Mutating a minibinder against an SSI family serine proteinase inhibitor

The target is an SSI family serine proteinase inhibitor from Actinomycetes.

Target sequence: MRLSCPDIHRRHPHAGAACDALTWARGDLDALPGEPHTCTREYDPVTATATGTWRGVPINWRKEFPNACTMDSATGPVFRF

Starting binder sequence: MLILKVEDNTEEEFEEFLEYLRENGKVELVRFEGGEFPFSGSERDLERAFVEYQRSRGNFEYFDEEYVLSFIRNLRRRFSR

This is the structural model for those sequences.
Amino acid sequence: MRLSCPDIHRRHPHAGAACDALTWARGDLDALPGEPHTCTREYDPVTATATGTWRGVPINWRKEFPNACTMDSATGPVFRF
Amino acid sequence: MLILKVEDNTEEEFEEFLEYLRENGKVELVRFEGGEFPFSGSERDLERAFVEYQRSRGNFEYFDEEYVLSFIRNLRRRFSR
């Protein structure tokens, strides 16, 4: 999925909220505020990656989550696609 | 521009865990023959091995009992097909 901040590609379904979250976190995906919610304890691991640039800063980020629900809770709109 | 990806890595995680067991002399805990998953050790020993594996990768979030039990069930499902 492509994301530009500001959203010039109109590809990401939640681009506005995703860009706001990245701004709040100062481009640090480990600092994303997320949208905390309850998840099942199923172990169906997913890996999220973000590569490229954000406001001229190179990003090369990878994180594994025990399931998609925990990823959504931690990252919110950024990986909601 | 960021490129965002989410990938299901369940199969790769199980294969890496099996390699961990082999490298640490614990392969007797898990064997598979003809699409069956013959478990030769106690489930407690397998649970402990999974926690040790995740800790060796820096993943301290995965030693919650419910995640460990889900992993054991998913591992058995994978090799019972």
């Amino acid at each position: 999925m492509r994301l530009s901040c500001p959203d010039i590609h109109r590809r990401h379904p939640h681009a506005g909220a995703a860009c706001d979250a990245l701004t709040w976190a100062r481009g640090d995906l480990d600092a994303l505020p997320g949208e905390p919610h309850t998840c099942t304890r199923e172990y169906d691991p997913v890996t999220a990656t973000a590569t490229g640039t954000w406001r001229g800063v190179p990003i090369n980020w990878r994180k594994e989550f025990p399931n998609a629900c925990t990823m959504d809770s931690a990252t919110g709109p950024v990986f909601r696609f | 521009m960021l490129i965002l990806k989410v990938e299901d890595n369940t199969e790769e995680e199980f294969e890496e865990f099996l390699e961990y067991l082999r490298e640490n002399g614990k392969v007797e805990l898990v064997r598979f023959e003809g699409g069956e998953f013959p478990f030769s050790g106690s489930e407690r020993d397998l649970e402990r091995a999974f926690v040790e594996y995740q800790r060796s990768r820096g993943n301290f979030e995965y030693f919650d009992e419910e995640y460990v039990l889900s992993f054991i069930r998913n591992l058995r499902r994978r090799f019972s097909r």

Every structure and binding outcome here comes from computational prediction, not from measurement.

Round 1. Binder E66, in the third helix, rests against target R41 and forms a salt bridge with it. If we swap in E66Q, does the binder hold onto the target any differently?

Prediction: Not really, so the starting design remains the parent sequence. Glutamine still lies against target R41 but gives up the salt bridge. That charge pair seems dispensable, perhaps because binder D64 pairs with the same arginine.

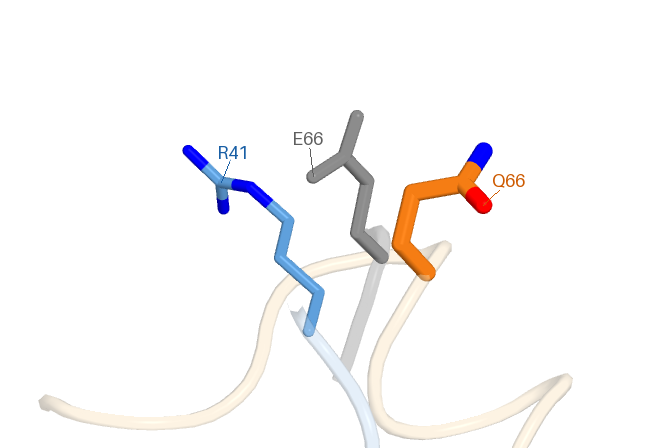
E66Q beside target R41, with the old side chain gray, the new one orange and target residues blue. Dashes in these pictures mark polar contacts in a single prediction; the text goes by what most predictions agree on, which may be fewer bonds.

Round 2. Binder L2, in the first strand, nestles against target G52, T53, W54 and I59. Loop residue N9 touches target P45 and V46 and hydrogen-bonds to target T47 and E64, while binder D64 pairs with target R41. Are L2V, N9G and D64Y together expected to enhance or reduce affinity?

Prediction: Reduce it, and the parent stays. No reliable bound arrangement emerges. Lost packing, a floppier loop or the missing charge could each contribute.

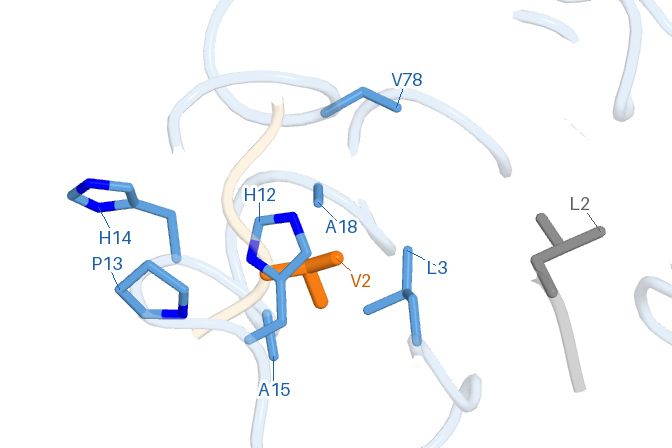
L2V overlaid on the parent's pose, near target L3, H12, H14 and V78.

Round 3. Binder K5, in the first strand, makes backbone hydrogen bonding with target T49. Would passing over K5R mean missing a better binder?

Prediction: Yes, it binds better in the model and becomes the parent. Arginine keeps the same backbone pairing. Elsewhere, binder F14 and N74 settle against target Y43 and binder Y67 bonds to the backbone of target P66, while binder N9 and T10 lose some contacts. The benefit may be indirect, since position 5's own contacts do not explain it.

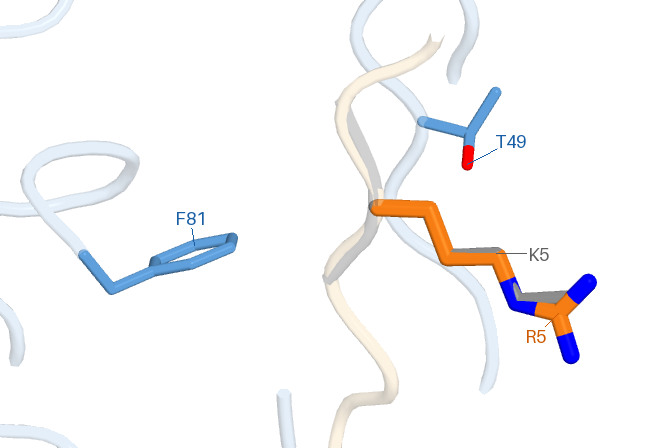
K5R with target T49 and F81.

Round 4. Binder F14, in the first helix, touches target Y43. Binder Y67, in the third helix, lies against target R41, E42, Y43 and P66. What is the binding consequence of F14N with Y67W?

Prediction: Greatly reduced binding, so neither is kept. The model cannot place the binder with confidence. Tryptophan may be too bulky for the tyrosine's niche, though asparagine also removes an aromatic contact.

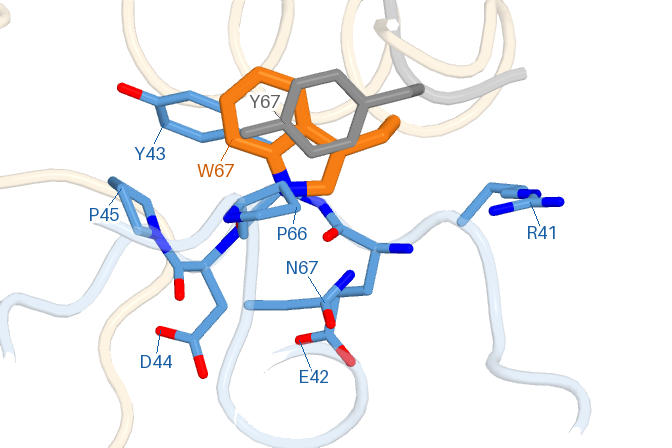
Y67W overlaid on the parent's pose, near target R41, E42, Y43 and P66.

Round 5. Binder L4 fits among target L3, A50, V78, F79 and F81. In the first helix, binder E13 touches target Y43 and P45 and sits near the like-charged target E64. In the second, binder F50 touches target Y43. How do L4R, E13R and F50V alter the interaction?

Prediction: It is diminished, and the parent stands. R13 gains a salt bridge to target E64 but approaches target R62, and V50 loses touch with the target. R4 leaves the hydrophobic patch and pairs with the backbone of target T49, as the strand slips by one residue. The cost of burying a charge plausibly drives that slip.

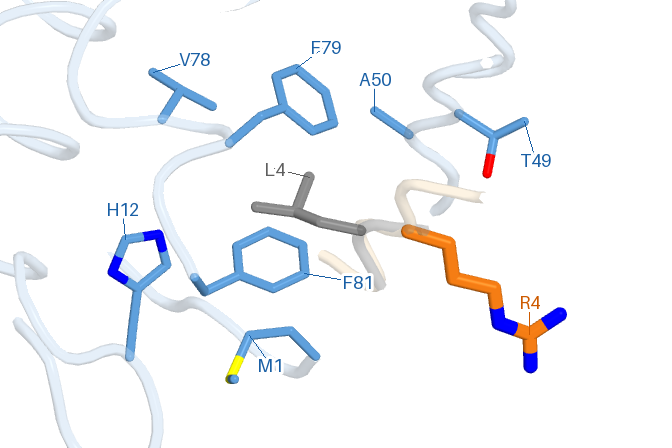
L4R with target T49, A50, V78, F79 and F81.

Round 6. Binder E13 still lies by target Y43, P45 and E64. Loop residue Y62 touches target P66, and N74, in the third helix, touches target Y43. With E13V, Y62A and N74Q, does the binder hold on any differently?

Prediction: Yes, it is modelled to hold on better, and all three enter the parent. V13 rests on target P45, Q74 hydrogen-bonds to the backbone of target Y43, and A62 makes no lasting contact. Replacing an acid near target E64 with a compact hydrophobe may help, but the credit cannot be divided.

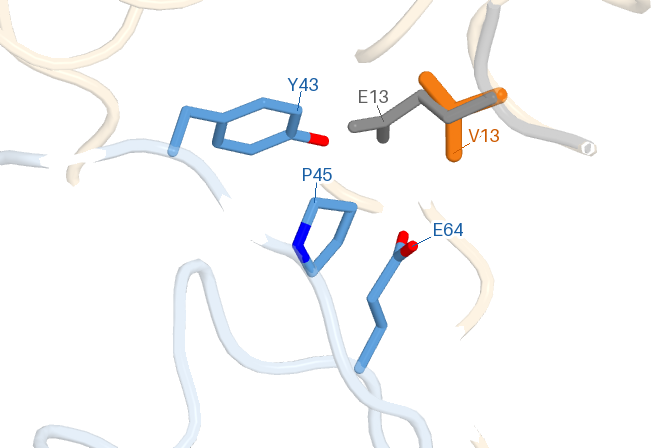
E13V with target Y43, P45 and E64.

Round 7. Binder R5 pairs with the backbone of target T49. Binder N9 touches target P45 and V46 and bonds to target T47 and E64, while T10, in the first helix, only grazes target D44 and P45. Are R5K, N9K and T10D expected to enhance or reduce affinity?

Prediction: Reduce it, so they are discarded. K5 keeps its pairing, but K9 retains only backbone bonding to target P45, and D10 puts an acid beside target D44. Repulsion and lost packing are likely causes, along with undoing the arginine from round 3.

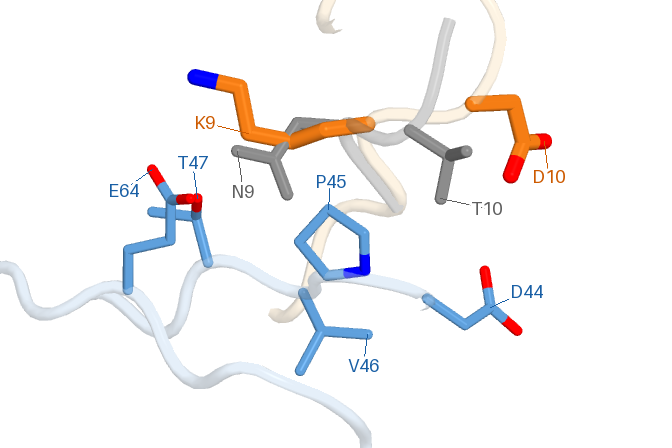
N9K and T10D with target D44, P45, V46, T47 and E64.

Round 8. Binder L2 sits against target W54 and I59, binder N9 against target P45 and V46, and binder D64 opposite target R41. Would skipping L2F, N9D and D64S mean missing a better binder?

Prediction: No, computed binding falls sharply, and the parent is retained. The binder docks differently. F2 moves to target V46, A48, M71, F79 and F81, roughly where binder V6 belongs. D9 ends up by target I8, and S64 has no stable partner. The larger ring may favor this other hydrophobic patch, though any of the mutations could unsettle the original pose.

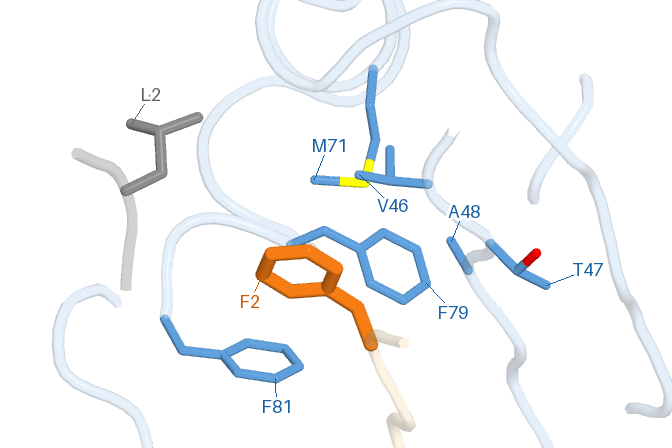
L2F with target V46, M71, F79 and F81, the old binder overlaid on the new pose.

Round 9. Binder M1 touches target R2 and bonds to target T53, and binder I3 pairs with the backbone of target T51. Binder L4 fills the patch around target V78 and F79, and binder N9 adjoins target P45. What do M1I, I3L, L4Y and N9S do to binding?

Prediction: They greatly reduce it, and none carries forward. No dependable pose is found. Tyrosine is suspect because it brings bulk and a hydroxyl into a hydrophobic site, but it is not tested alone.

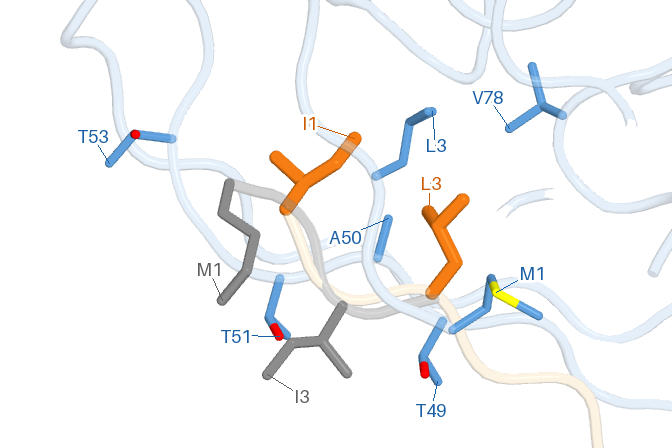
M1I and I3L with target M1, L3, T51 and T53.

Round 10. Binder I3 engages target T51 through its backbone. How does I3T alone alter the interaction?

Prediction: It leaves it essentially unaltered, and the parent keeps isoleucine. Threonine makes the same pairing. Both side chains are beta-branched and suit a strand, and the hydrophobicity of isoleucine appears unnecessary here.

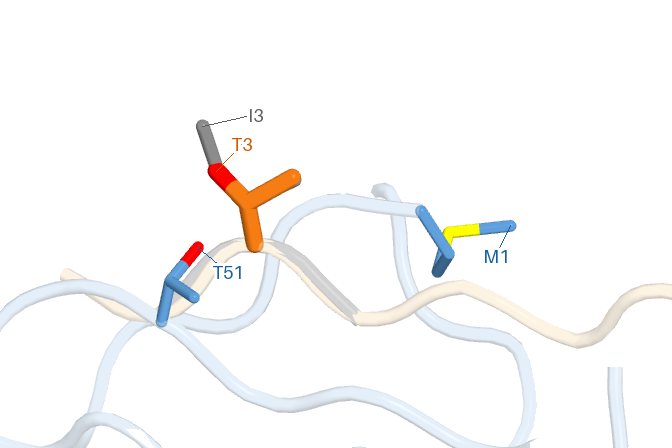
I3T with target M1 and T51.

Round 11. Binder V13 rests on target P45, and binder Y67 spans target R41, E42, Y43 and P66. If we swap in V13A and Y67R, does the binder's hold change?

Prediction: Yes, its modelled hold is far weaker, so the parent stays. A13 hardly reaches target P45, and R67 touches only target R41, a residue of like charge. Binder S70 also loses contacts with target E42 and the backbone of Y43. The tyrosine ring probably helps seat the third helix, although the smaller alanine may share the blame.

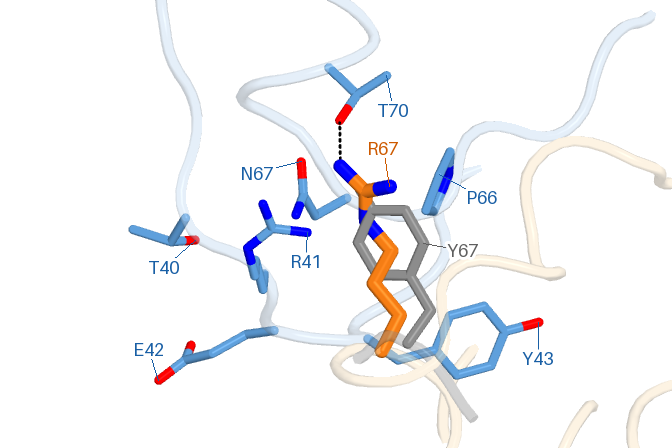
Y67R with target R41, E42, Y43 and P66.

Round 12. In the first strand, binder I3 pairs with target T51, and binder D8 just brushes target P45 and V46. Are I3R and D8N expected to enhance or reduce affinity?

Prediction: Enhance it, and both join the parent. R3 keeps the backbone pairing despite lying near target R2. N8 hydrogen-bonds to target D44, as binder T10 now does too. Exchanging an acid for an amide beside that aspartate is the likelier benefit, though it is not isolated.

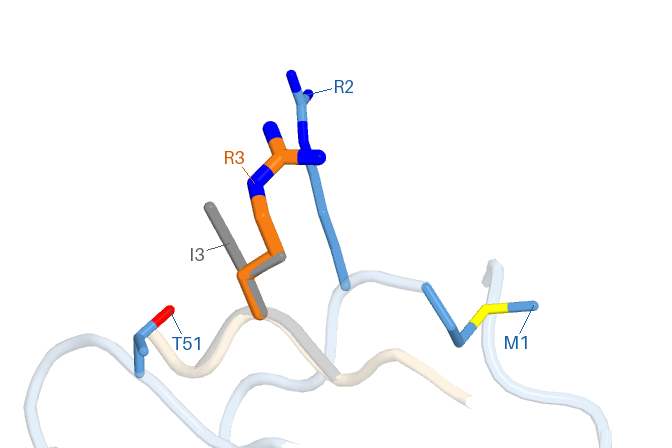
I3R with target M1, R2 and T51.

Round 13. Binder R3 pairs with target T51 near target R2, and binder N9 touches target P45 and bonds to target T47 and E64. Binder P38, in the third strand, and F63, in a loop, have no persistent target contacts. Would leaving out R3T, N9V, P38S and F63A mean missing a better binder?

Prediction: Yes, the computed binding improves, and this becomes the parent. T3 keeps the pairing without the like-charge encounter. V9 preserves backbone bonding to target P45 and presses against target P45, V46 and E64, while S38 and A63 stay out of contact. Hydrophobic packing may serve position 9 better than polar bonds, which would fit the earlier variants carrying glycine, lysine, aspartate or serine there. All those changes came with others, however.

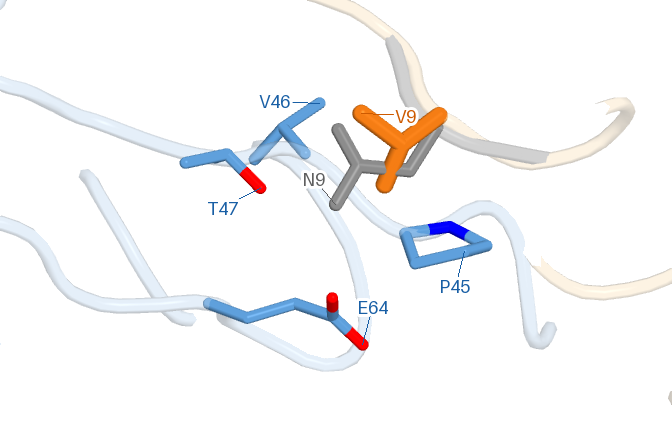
N9V with target P45, V46, T47 and E64.

Round 14. Binder L2 lies against target G52, T53, W54 and I59, and binder R5 pairs with target T49. Binder R57, in the second helix, forms a salt bridge with target E64. What is the binding consequence of L2H, R5H and R57V?

Prediction: Greatly reduced binding, leaving the parent unchanged. The complex has no trustworthy pose. A polar ring may fit poorly in the leucine's site, and valine cannot make the salt bridge, but the causes are entangled.

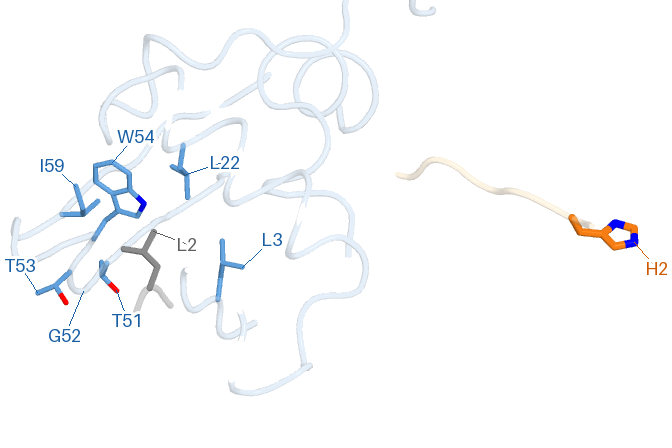
L2H overlaid on the parent's pose, near target G52, T53, W54 and I59.

Round 15. Binder E7 pairs with the backbone of target T47. Binder T10 bonds to target D44 and touches target P45, while F39, in the third strand, has no regular target contact. How do E7R, T10L and F39V alter the interaction?

Prediction: It is enhanced, and all three pass into the parent. R7 keeps the pairing, and V39 remains out of contact. L10 trades the hydrogen bond for packing against target Y43 and P45. Covering those rings with a hydrophobe is a plausible gain, though the other mutations may contribute.

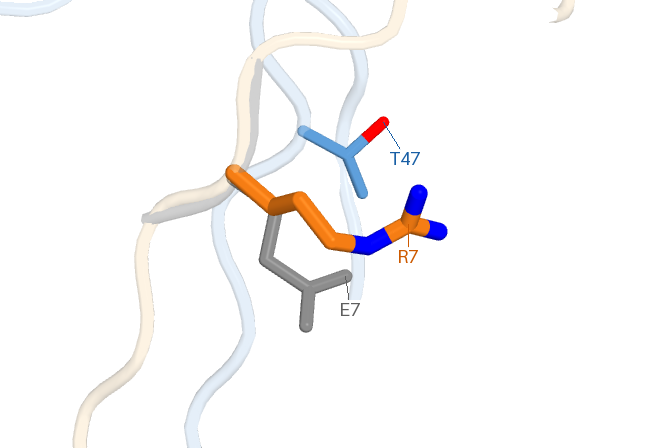
E7R with target T47.

Round 16. Binder F71, in the third helix, sits against target Y43. With F71Y, does the binder hold on any differently?

Prediction: Yes, it loses much of its modelled hold, and phenylalanine stays. Y71 makes no sustained target contact, and binder L10, F50 and Q54 also lose contacts with target Y43. This lone mutation suggests that the snug pocket around the target tyrosine cannot accommodate an added hydroxyl.

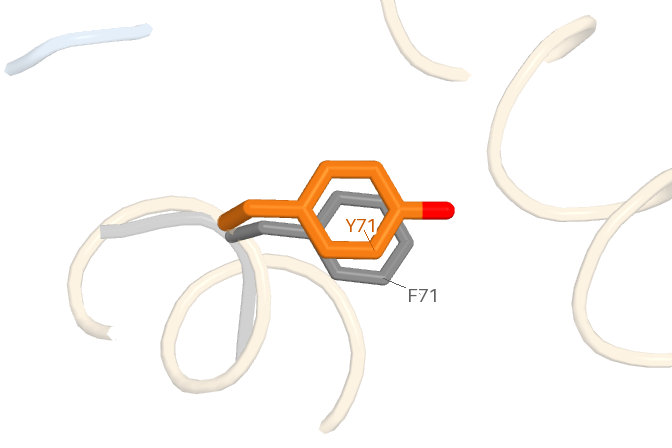
F71Y, with the old binder overlaid on the new pose and no target residue close enough to draw.

Round 17. Binder L4 fits among target L3, A50, V78, F79 and F81, and binder D64 pairs with target R41. Are L4Y and D64Y expected to enhance or reduce affinity?

Prediction: Reduce it greatly, so both are rejected. No convincing bound structure results. Crowding at position 4 would agree with round 9, but removing the acid at position 64 also accompanied the declines in rounds 2 and 8.

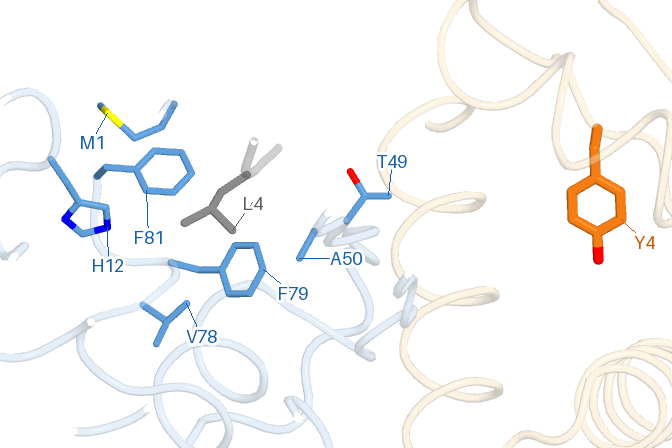
L4Y overlaid on the parent's pose, near target A50, V78, F79 and F81.

Round 18. Binder F14 and Y20, in the first helix, and E52, in the second, have no consistent target contacts in this parent. Would setting aside F14Q, Y20W and E52R mean missing a better binder?

Prediction: No, computed binding is about the same, and the parent stands. The new side chains also stay clear of the target, which probably explains their tolerance. This hints that Y67W mattered more than F14N in round 4, though F14 did touch the target then.

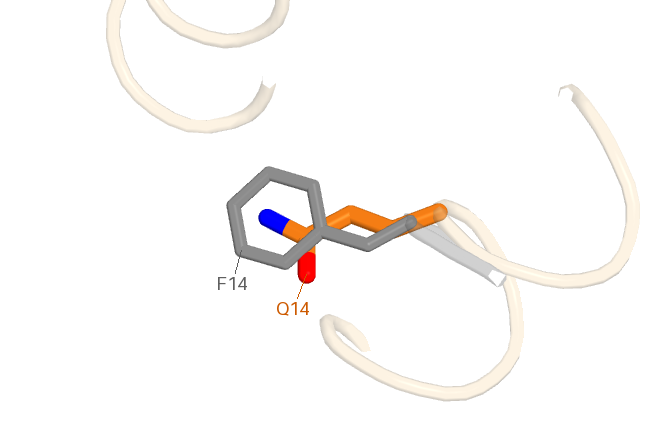
F14Q, with no target residue close enough to draw.

The best design is the parent from round 15, predicted to bind far better than the start, with a confidently modelled interface. It carries I3T, K5R, E7R, D8N, N9V, T10L, E13V, P38S, F39V, Y62A, F63A and N74Q.

Final binder sequence: MLTLRVRNVLEEVFEEFLEYLRENGKVELVRFEGGEFSVSGSERDLERAFVEYQRSRGNFEAADEEYVLSFIRQLRRRFSR

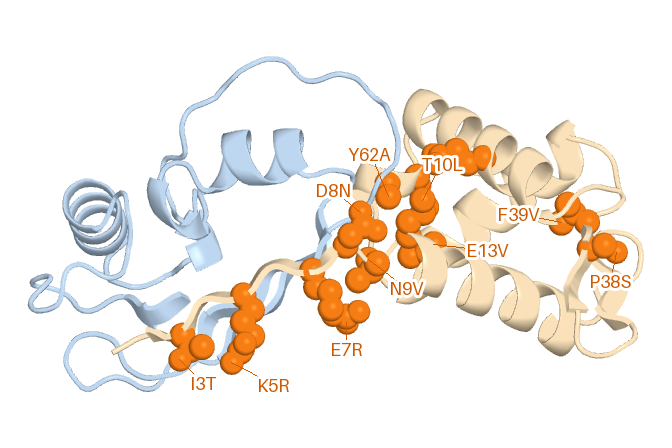
The final complex, with the target pale blue, the binder pale orange and side chains that differ from the start as orange spheres.

The predictions favor a binder whose first strand pairs with the target's backbone along T47, T49, T51 and T53. Binder L2, L4 and V6 supply aliphatic side chains to the neighboring hydrophobic surface, which includes target I59, M71, V78 and F79. Every variant replacing L2 or L4 fares worse, though always alongside other mutations. Binder positions 3, 5 and 7 work through the backbone and accept polar side chains, with arginine preferred to lysine at 5.

Around target Y43 and P45, the predictions favor hydrophobic cover from binder V9, L10, V13, F50, Y67 and F71, edged by hydrogen bonds from binder Q54, S70 and Q74. A neutral amide at binder position 8 suits target D44. Binder R57 and D64 complement target E64 and R41 and seem worth keeping, whereas the charge at binder 66 appears optional.

The changes to avoid, on these predictions, are bulky or charged residues at binder positions 2 and 4, acids facing target D44 or E64, replacement of binder Y67 with tryptophan or arginine and, most clearly, a hydroxyl on the ring of binder F71.